# A nanobody interface on the DRBM domain of ribonuclease 3

The starting design is a 126-residue nanobody (VHH) directed at the DRBM domain of ribonuclease 3 from Mycoplasmoides gallisepticum. All structures and binding outcomes described here are computed rather than measured.

Target sequence: DYKSIFQEIIHSTGLNMKIHYERTYDRQKNLHTVSLYAGGIMYGEGKDSSTHKAEIKAAKEAISKFRG

Starting design: QVQLVESGGGLVQPGGSLRLSCAASGFTFKEIGRLFMGWFRQAPGQGLEAVAAISGNGGFTYYADSVKGRFTISRDNSKNTLYLQMNSLRAEDTAVYYCAAREVTPYSTYLGNTYWGQGTLVTVSS

Predicted structure:
Amino acid sequence: DYKSIFQEIIHSTGLNMKIHYERTYDRQKNLHTVSLYAGGIMYGEGKDSSTHKAEIKAAKEAISKFRG
Amino acid sequence: QVQLVESGGGLVQPGGSLRLSCAASGFTFKEIGRLFMGWFRQAPGQGLEAVAAISGNGGFTYYADSVKGRFTISRDNSKNTLYLQMNSLRAEDTAVYYCAAREVTPYSTYLGNTYWGQGTLVTVSS
């Protein structure tokens, strides 16, 4: 679960940053947009007809910011 | 043996600039890209404060509110060196600055050791 993995990554930094997911929904397109923030900065965004899938996509993008 | 060595501290007037360096040794090349590195500081009589941090690939950065817009963290993985550019320095930035490094991975619950440098003193005074 990419959400859980991202949470563990942020926890392991020791910076005690808050993770925040911002969710919006376009009724006409049946499209959820999820933006993932850590410490007030957006690190990932996902779009899907399922809120859960959009959250997973946002988390996956955010995790890529830590890959070397 | 893993070591972090800071340099670049000194005495500077308010409004001035300094650039801190942290040379890392004892890490393999493979490990460098997985290191989450940062700068911490401790003013006289105060606790340790996180100042700035950067992920191994540079895609994630953190700045304390007190330094945002004035300080810039960067790294050069080919030289195993972390930098902190400090501009518009203020008296309240006076502190011992420490470099720190820790391995962070997206697929591990393992919390590796945190490695610390010896510190470098920055004094901002007229």
């Amino acid at each position: 679960d990419y959400k859980s993995i991202f949470q563990e990554i942020i926890h392991s930094t020791g910076l005690n940053m808050k993770i925040h997911y911002e969710r919006t929904y376009d009724r006409q397109k049946n499209l959820h947009t999820v933006s993932l923030y850590a410490g007030g900065i957006m690190y990932g965004e996902g779009k899907d007809s399922s809120t859960h899938k959009a959250e997973i996509k946002a988390a996956k993008e955010a995790i890529s910011k830590f890959r070397g | 043996q893993v070591q972090l060595v800071e340099s670049g501290g000194g005495l500077v007037q308010p409004g001035g600039s300094l650039r801190l360096s942290c040379a890392a040794s004892g890490f393999t090349f493979k490990e460098i890209g997985r290191l989450f590195m940062g700068w911490f500081r401790q003013a006289p009589g105060q606790g340790l404060e996180a100042v700035a941090a950067i992920s191994g690939n540079g895609g994630f950065t953190y700045y304390a509110d007190s330094v945002k817009g004035r300080f810039t963290i960067s790294r050069d993985n080919s030289k195993n060196t972390l930098y902190l550019q400090m501009n518009s320095l203020r008296a309240e930035d006076t502190a011992v600055y420490y470099c720190a490094a820790r391995e962070v991975t997206p697929y591990s619950t393992y919390l590796g050791n945190t490695y610390w440098g010896q510190g470098t003193l920055v004094t901002v005074s007229s």

Residues are numbered sequentially along each chain, not by an antibody scheme. Target residues are labeled as such, and all others belong to the binder.

The nanobody sits across two helical stretches of the target and the adjoining loop and strand. In CDR2, S55 hydrogen-bonds to the backbone of target K65, and N57 to that of target S64 and K65. F60 rests on a hydrophobic patch formed by target I10, M17, Y43 and F66, the backbone of T61 bonds to target Y43, and Y62 covers target L15 and M17. From CDR1, F36 meets target T13, L15 and F66. CDR3 follows the target's N-terminal helix, where R102 bonds to the backbone of target S12, V104 and P106 lie against target I9, and Y107 reaches target I5.

Each mutant is built on and compared with the best design so far, called the template.

## CDR3 and the target helices

The first mutant is I32Y/E103D/T105Y/N113F. T105 grazes target I9, and the other three residues have no consistent contact with the target. The mutant ranks higher and becomes the template. Y105 now lies against target R67, and F113 brushes target T13 and L15. Elsewhere, F60 gains packing with target F6, R102 with target S12 and V104 with target F66. A closer overall fit may explain the gain, but no single edit can be credited.

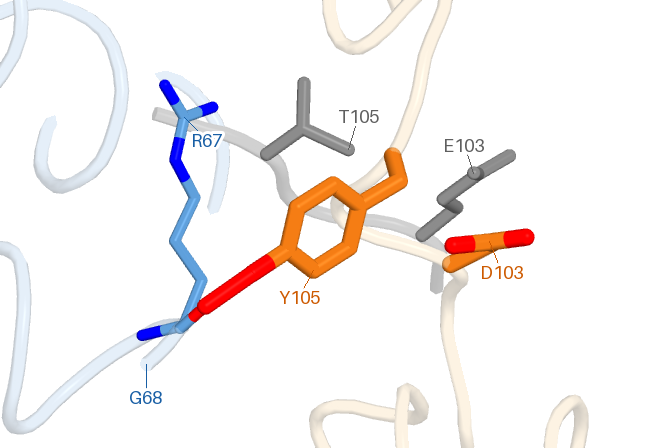
T105Y and E103D near target R67 and G68, with old side chains in gray, new ones in orange and target residues in blue. Throughout, dashed lines are the polar contacts of just the one model drawn; the text counts only contacts that most of the models share.

Y110H replaces a tyrosine that just reaches target S12. The ranking is essentially unchanged, and the template stays. Histidine makes the same faint contact, while F60 loses target F6. The position appears too peripheral to distinguish the two rings.

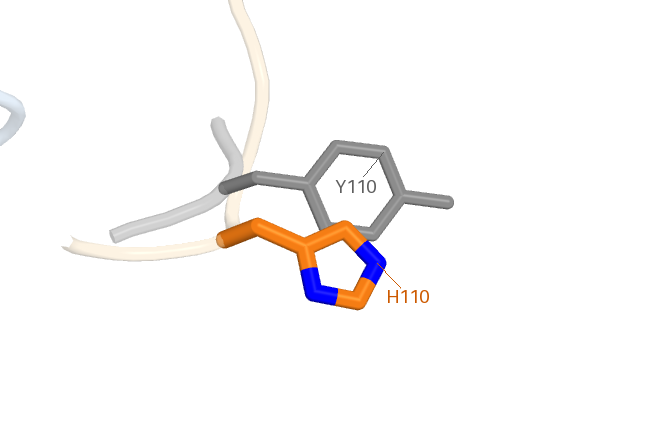
Y110H, with no target residue near enough to be drawn.

R102K/Y105G alters the arginine bonded to the backbone of target S12 and the tyrosine beside target R67. Predicted binding is about the same, and neither edit is kept. K102 stays against target S12 without the hydrogen bond, and G105 only skims target R67, but the backbone of V104 gains a bond to that arginine. The new bond may offset the losses, and neither old side chain seems indispensable.

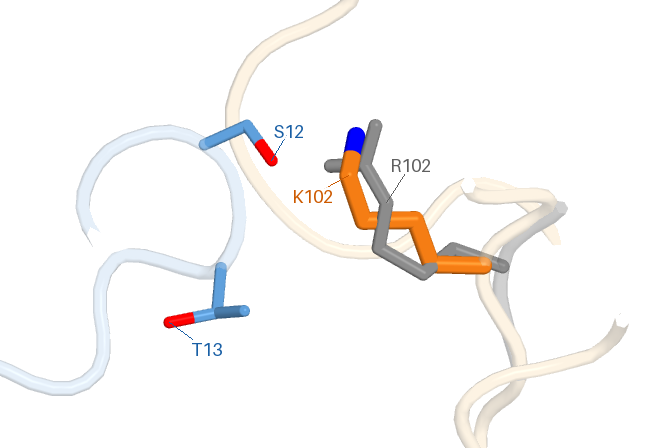
R102K beside target S12 and T13.

## CDR2 and the hydrophobic patch

In S55T/G59R, the serine being replaced bonds to the backbone of target K65 and contacts target F66, while the glycine lightly touches target Y43 and K65. The mutant ranks lower and cannot be placed reliably on the target. A branched threonine may crowd the hydrogen bond, or arginine may be unwelcome near a lysine. The two effects cannot be separated.

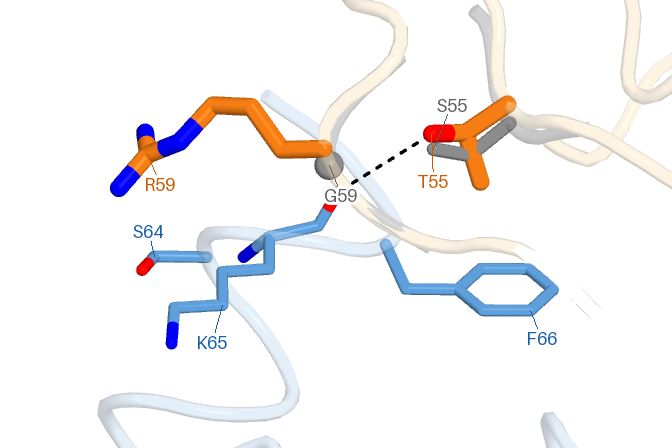
S55T and G59R with target S64, K65 and F66.

F36Y/L111Y adds a hydroxyl to the ring that meets target T13, L15 and F66, and enlarges a leucine lying against target H11 and S12. The pair is predicted to weaken binding. No dependable model of the complex emerges, so the cause is uncertain. Burying a hydroxyl among largely nonpolar groups could be costly, and either tyrosine could be too large for its site.

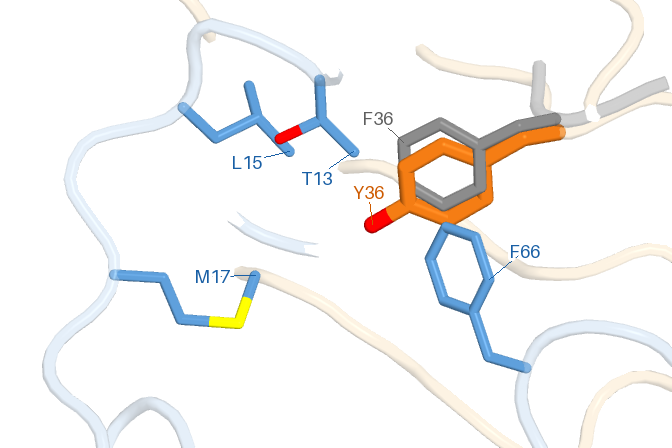
F36Y among target T13, L15, M17 and F66.

T61I changes a residue whose backbone hydrogen-bonds to target Y43. The calculation shows no real preference, so the template retains threonine. I61 makes the same bond, as expected for a main-chain interaction when one beta-branched residue replaces another.

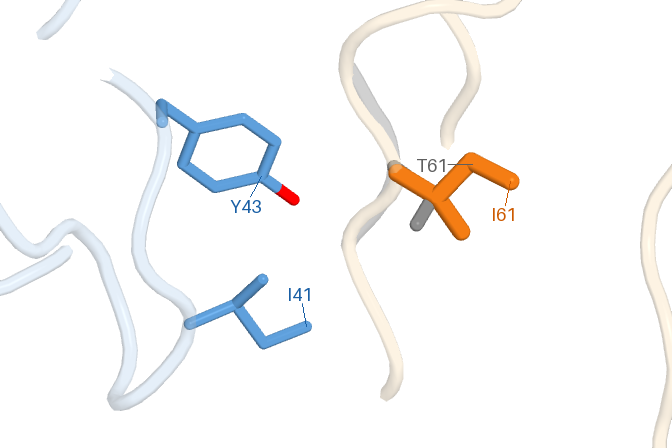
T61I next to target I41 and Y43.

F60I/S108N pairs a central position with one that has no regular target partner. In the template, F60 contacts target F6, I10, M17, A38, Y43 and F66 and shares a backbone hydrogen bond with target K65. The result is a large predicted loss, with no well-defined binding mode. The likelier cause is that isoleucine cannot cover the surface spanned by the phenyl ring, although S108N is not tested separately.

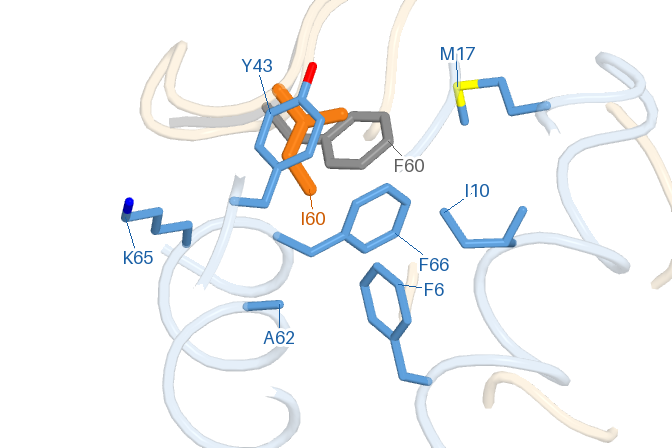
F60I with target F6, I10, M17, Y43, A62, K65 and F66.

S55L/Y62W replaces the serine bonded to target K65 and the tyrosine covering target L15 and M17. This mutant is predicted to bind much more weakly, and its position on the target is unresolved. Leucine cannot supply the serine's side-chain hydrogen bond, and tryptophan needs more room than tyrosine. Either could unseat CDR2.

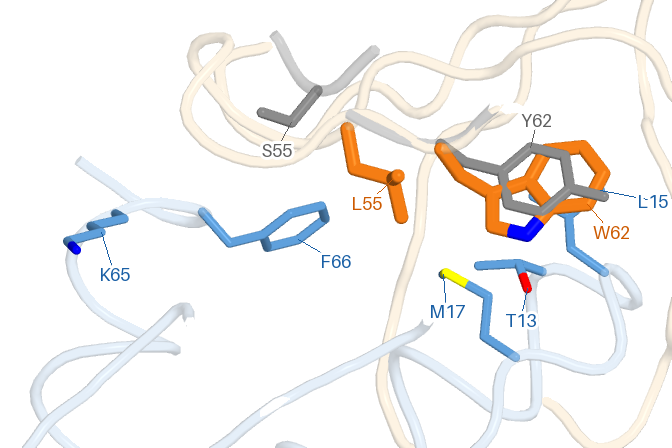
Y62W and S55L with target T13, L15, M17, K65 and F66.

G56M/T61F/Y62F/G112S spans two loops. G56 grazes target F66, T61 bonds to target Y43, Y62 lies over target L15 and M17, and G112 shares a backbone hydrogen bond with target S12. The calculation strongly disfavors the combination and finds no convincing pose. Side chains added at the glycines may block a close backbone approach, but the aromatic edits could also contribute.

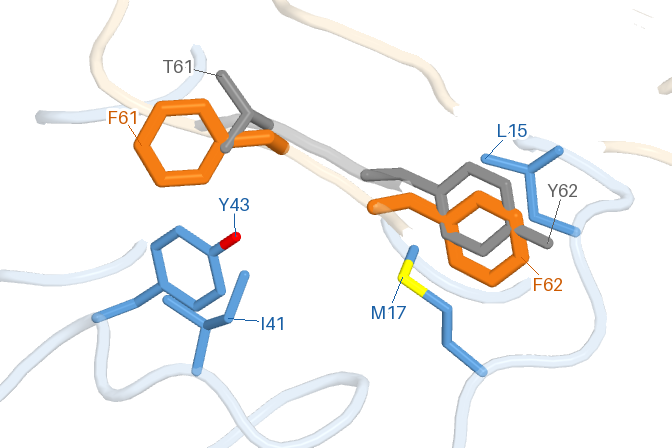
Y62F and T61F near target L15, M17, I41 and Y43.

## Around target S12 and T13

F36L/R102L puts leucine in place of both the ring contacting target T13, L15 and F66 and the arginine bonded to target S12. The edits are predicted to strengthen binding, and both enter the template. L36 keeps only target T13, while L102 gives up the hydrogen bond and lies against target S12 and T13. F113 settles onto target T13, and the backbone of V104 bonds to target R67. F60 gains target L15 but leaves target F6, I10 and A38. The two compact side chains may let the nanobody reseat more favorably, though their separate contributions are unknown.

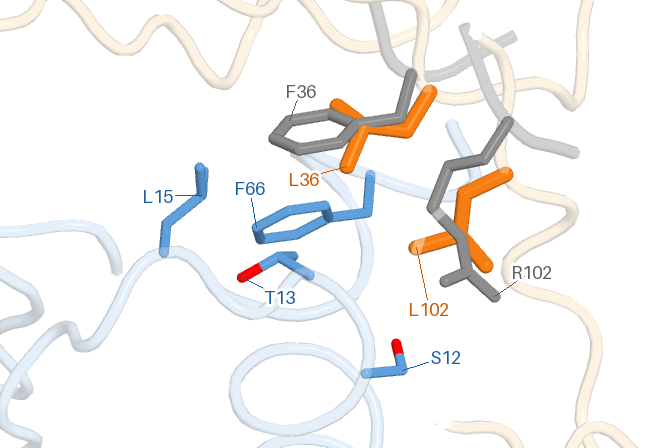
F36L and R102L with target S12, T13, L15 and F66.

F60I/L102W/Y105R/Y110T changes the ring on target L15, M17, Y43 and F66 and the leucine on target S12 and T13. It also replaces Y105 and Y110, now in marginal contact with target R67 and S12, respectively. The mutant ranks far lower and yields no trustworthy complex. Both mutants containing F60I thus fare badly, which points to a need for the ring, although a bulky W102 could be harmful too.

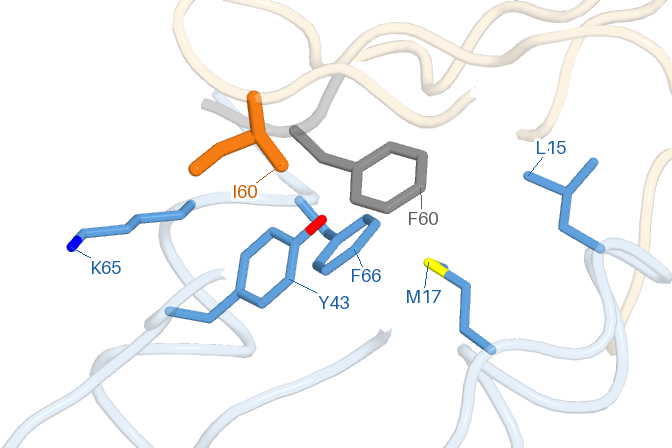
F60I with target L15, M17, Y43, K65 and F66.

T114S removes a methyl group from a CDR3 residue with no persistent target contact. The edit is disfavored by the calculation. S114 likewise stays clear of the target, while N57 gains contact with target K65 and V104 loses its bond to target R67. An indirect effect on the shape of CDR3 is possible, but no contact at the edited position explains the result.

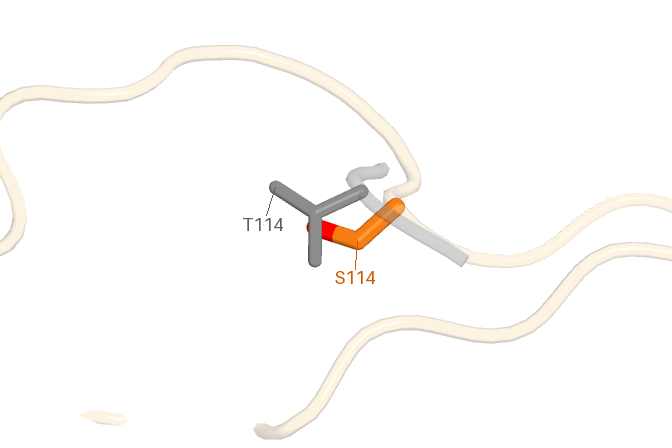
T114S, with no target residue within drawing range.

## The CDR2 turn and the span of CDR3

G59E places an acidic side chain where glycine skims target Y43 and K65. Binding is predicted to weaken. E59 does lie against target K65, as does N57, and L111 gains target H11. However, F60 loses target L15 and F113 loses target T13. An apparently complementary charge seems not to repay the disturbed packing, perhaps because the turn relies on the backbone freedom of glycine.

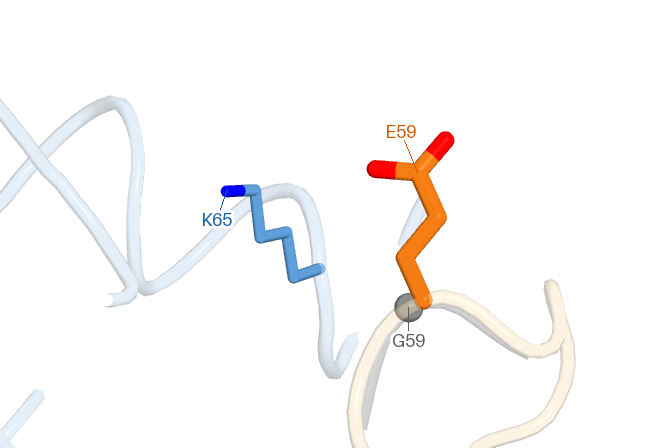
G59E beside target K65.

G59Q/Y105Q/P106Q/F113L alters that same glycine and three CDR3 residues. Y105 lightly touches target R67, P106 has no stable partner in this template, and F113 rests on target T13. A large predicted loss follows, and the nanobody has no clear placement. Losing the glycine or the F113 ring could be responsible, but the mutant does not tell the four edits apart.

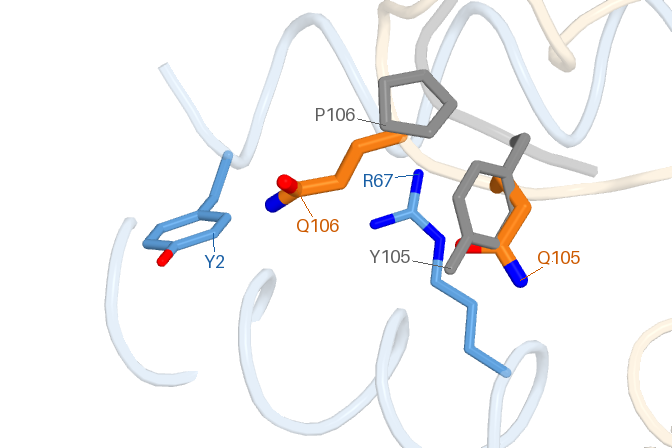
Y105Q and P106Q near target Y2 and R67.

F113M exchanges the ring on target T13 for a flexible hydrophobic chain. This single edit ranks far below the template and leaves the bound arrangement uncertain. Hydrophobicity alone appears insufficient here. A flat, rigid ring may be needed to cover the threonine or to brace CDR3.

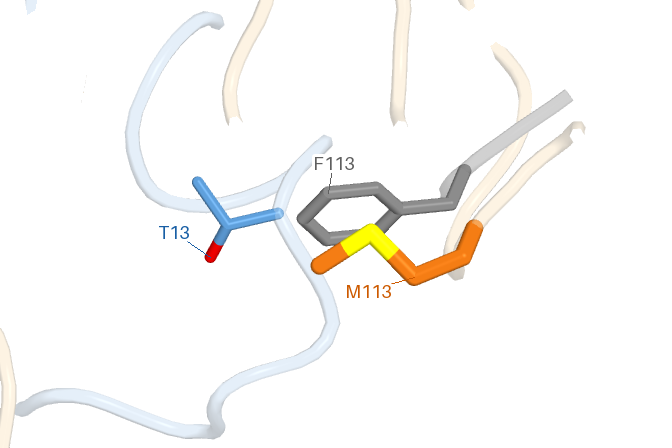
F113M beside target T13.

N57L/Y105Q replaces the asparagine bonded to the backbone of target S64 and the tyrosine at the edge of target R67. The pair is predicted to weaken binding greatly, and no reliable pose is found. Since position 105 accepted glycine in an earlier mutant, suspicion falls mainly on L57, which resembles asparagine in size but has no side-chain hydrogen-bonding group.

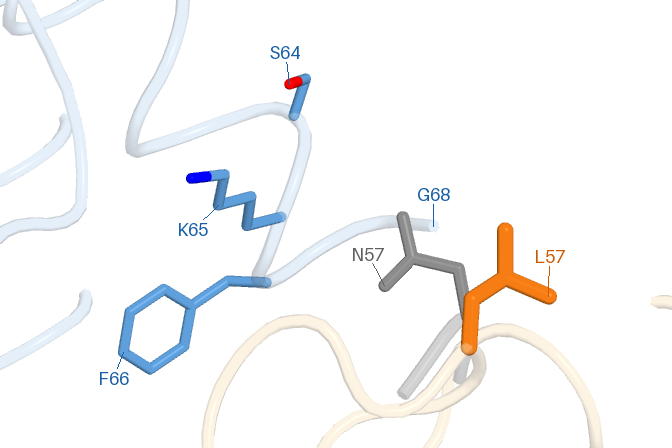
N57L with target S64, K65, F66 and G68.

T61M/L102E/V104W/Y105E changes two light contacts, T61 with target Y43 and Y105 with target R67, and two firmer ones. L102 covers target S12 and T13, while V104 contacts target F66 and bonds through its backbone to target R67. The mutant is strongly disfavored by the calculation, and its contacts cannot be assigned with confidence. A partly buried charge at 102 and excess bulk at 104 are both plausible causes.

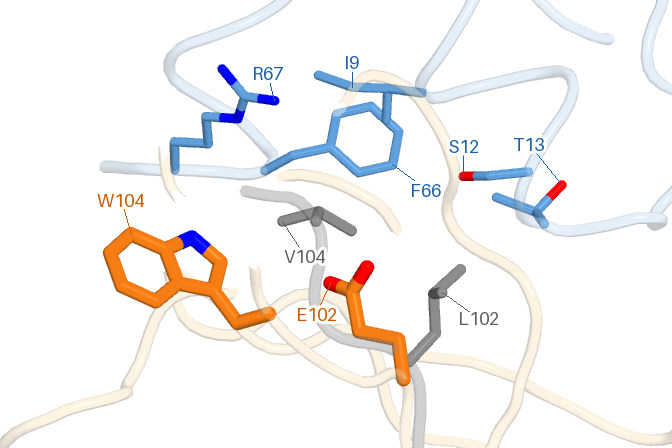
V104W and L102E, with the mutant laid onto the earlier design's pose, near target I9, S12, T13, F66 and R67.

N57Y substitutes an aromatic ring for the amide bonded to target S64. The mutant is predicted to bind more weakly. Y57 lies against target G68 and shares a backbone hydrogen bond with it, and Y107 gains target I5, but the bond to target S64 is gone. Contact with the last, probably mobile, residue of the modelled chain may be a poor substitute for a bond to the helix end, in line with the mutant carrying N57L.

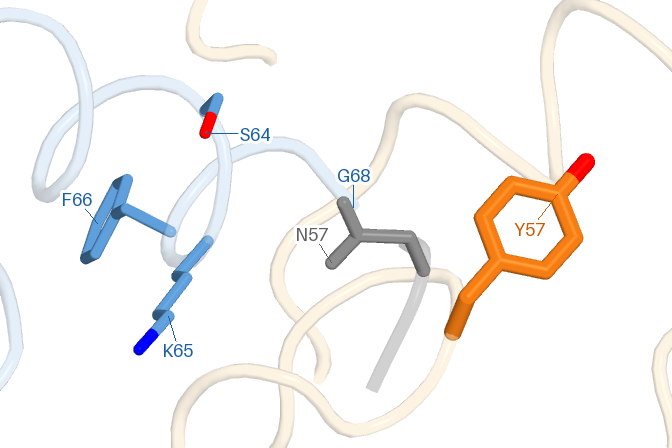
N57Y with target S64, K65, F66 and G68.

P106Q, now on its own, replaces a proline that makes no sustained target contact in the template. It gives a large predicted gain and is carried forward. Q106 has no steady partner either, but its neighbor Y107 gains a hydrogen bond to target E8. L36 moves from target T13 to target F66, and G112 loses its backbone bond to target S12. Removing the proline's backbone constraint may let CDR3 lie better along the helix. The earlier loss with G59Q/Y105Q/P106Q/F113L therefore probably stems from the accompanying edits.

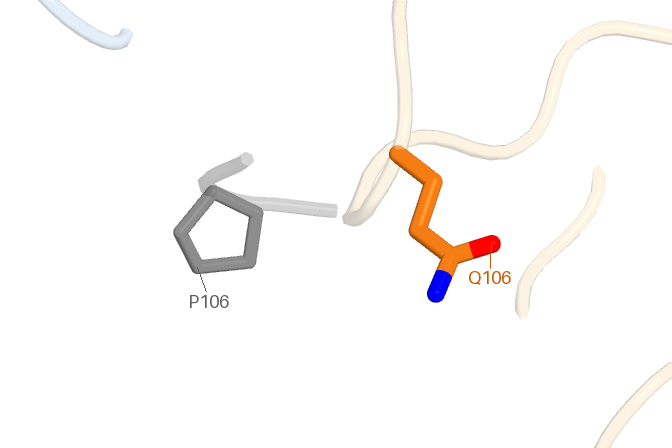
P106Q, with the old binder laid onto the new pose and no target residue close enough to be drawn.

## The complete interface

The best design overall carries I32Y/F36L/R102L/E103D/T105Y/P106Q/N113F. It ranks far higher than the starting design, and its interface is predicted with confidence.

Final design: QVQLVESGGGLVQPGGSLRLSCAASGFTFKEYGRLLMGWFRQAPGQGLEAVAAISGNGGFTYYADSVKGRFTISRDNSKNTLYLQMNSLRAEDTAVYYCAALDVYQYSTYLGFTYWGQGTLVTVSS

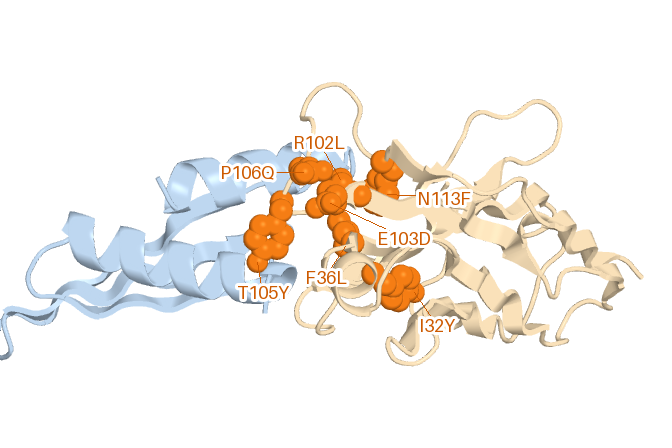
The final complex, with the target in pale blue, the binder in pale orange and the side chains that differ from the start as orange spheres.

## What the target wants from a binder

The predictions favor keeping CDR2 as it starts. The small polar residues S55 and N57 bond to the backbone of target K65 and S64, and an aromatic F60 covers target L15, M17, Y43 and F66. Y62 on target L15 and L36 on target F66 extend this hydrophobic cover. Position 61 bonds to target Y43 through its backbone and accepts threonine or isoleucine.

In CDR3, the calculation favors compact nonpolar side chains, with L102 on target S12 and T13 and V104 on target F66, together with a phenyl ring at 113 against target T13. Y107 bonds to target E8 and contacts target I9, and T109 also meets target E8. Glutamine is preferred to proline at 106, apparently for its effect on the loop. Y105 lies against target R67 but seems less critical.

The predictions argue most directly against tyrosine at 57, glutamate at 59, methionine at 113 and serine at 114, each of which ranks lower as a single edit. Every mutant that replaces S55, N57, G59 or F60 also ranks lower, although the evidence for S55 and F60 comes only from combined edits. Overall, the calculation favors preserving the CDR2 hydrogen bonds and aromatic cover while adjusting how CDR1 and CDR3 settle around them.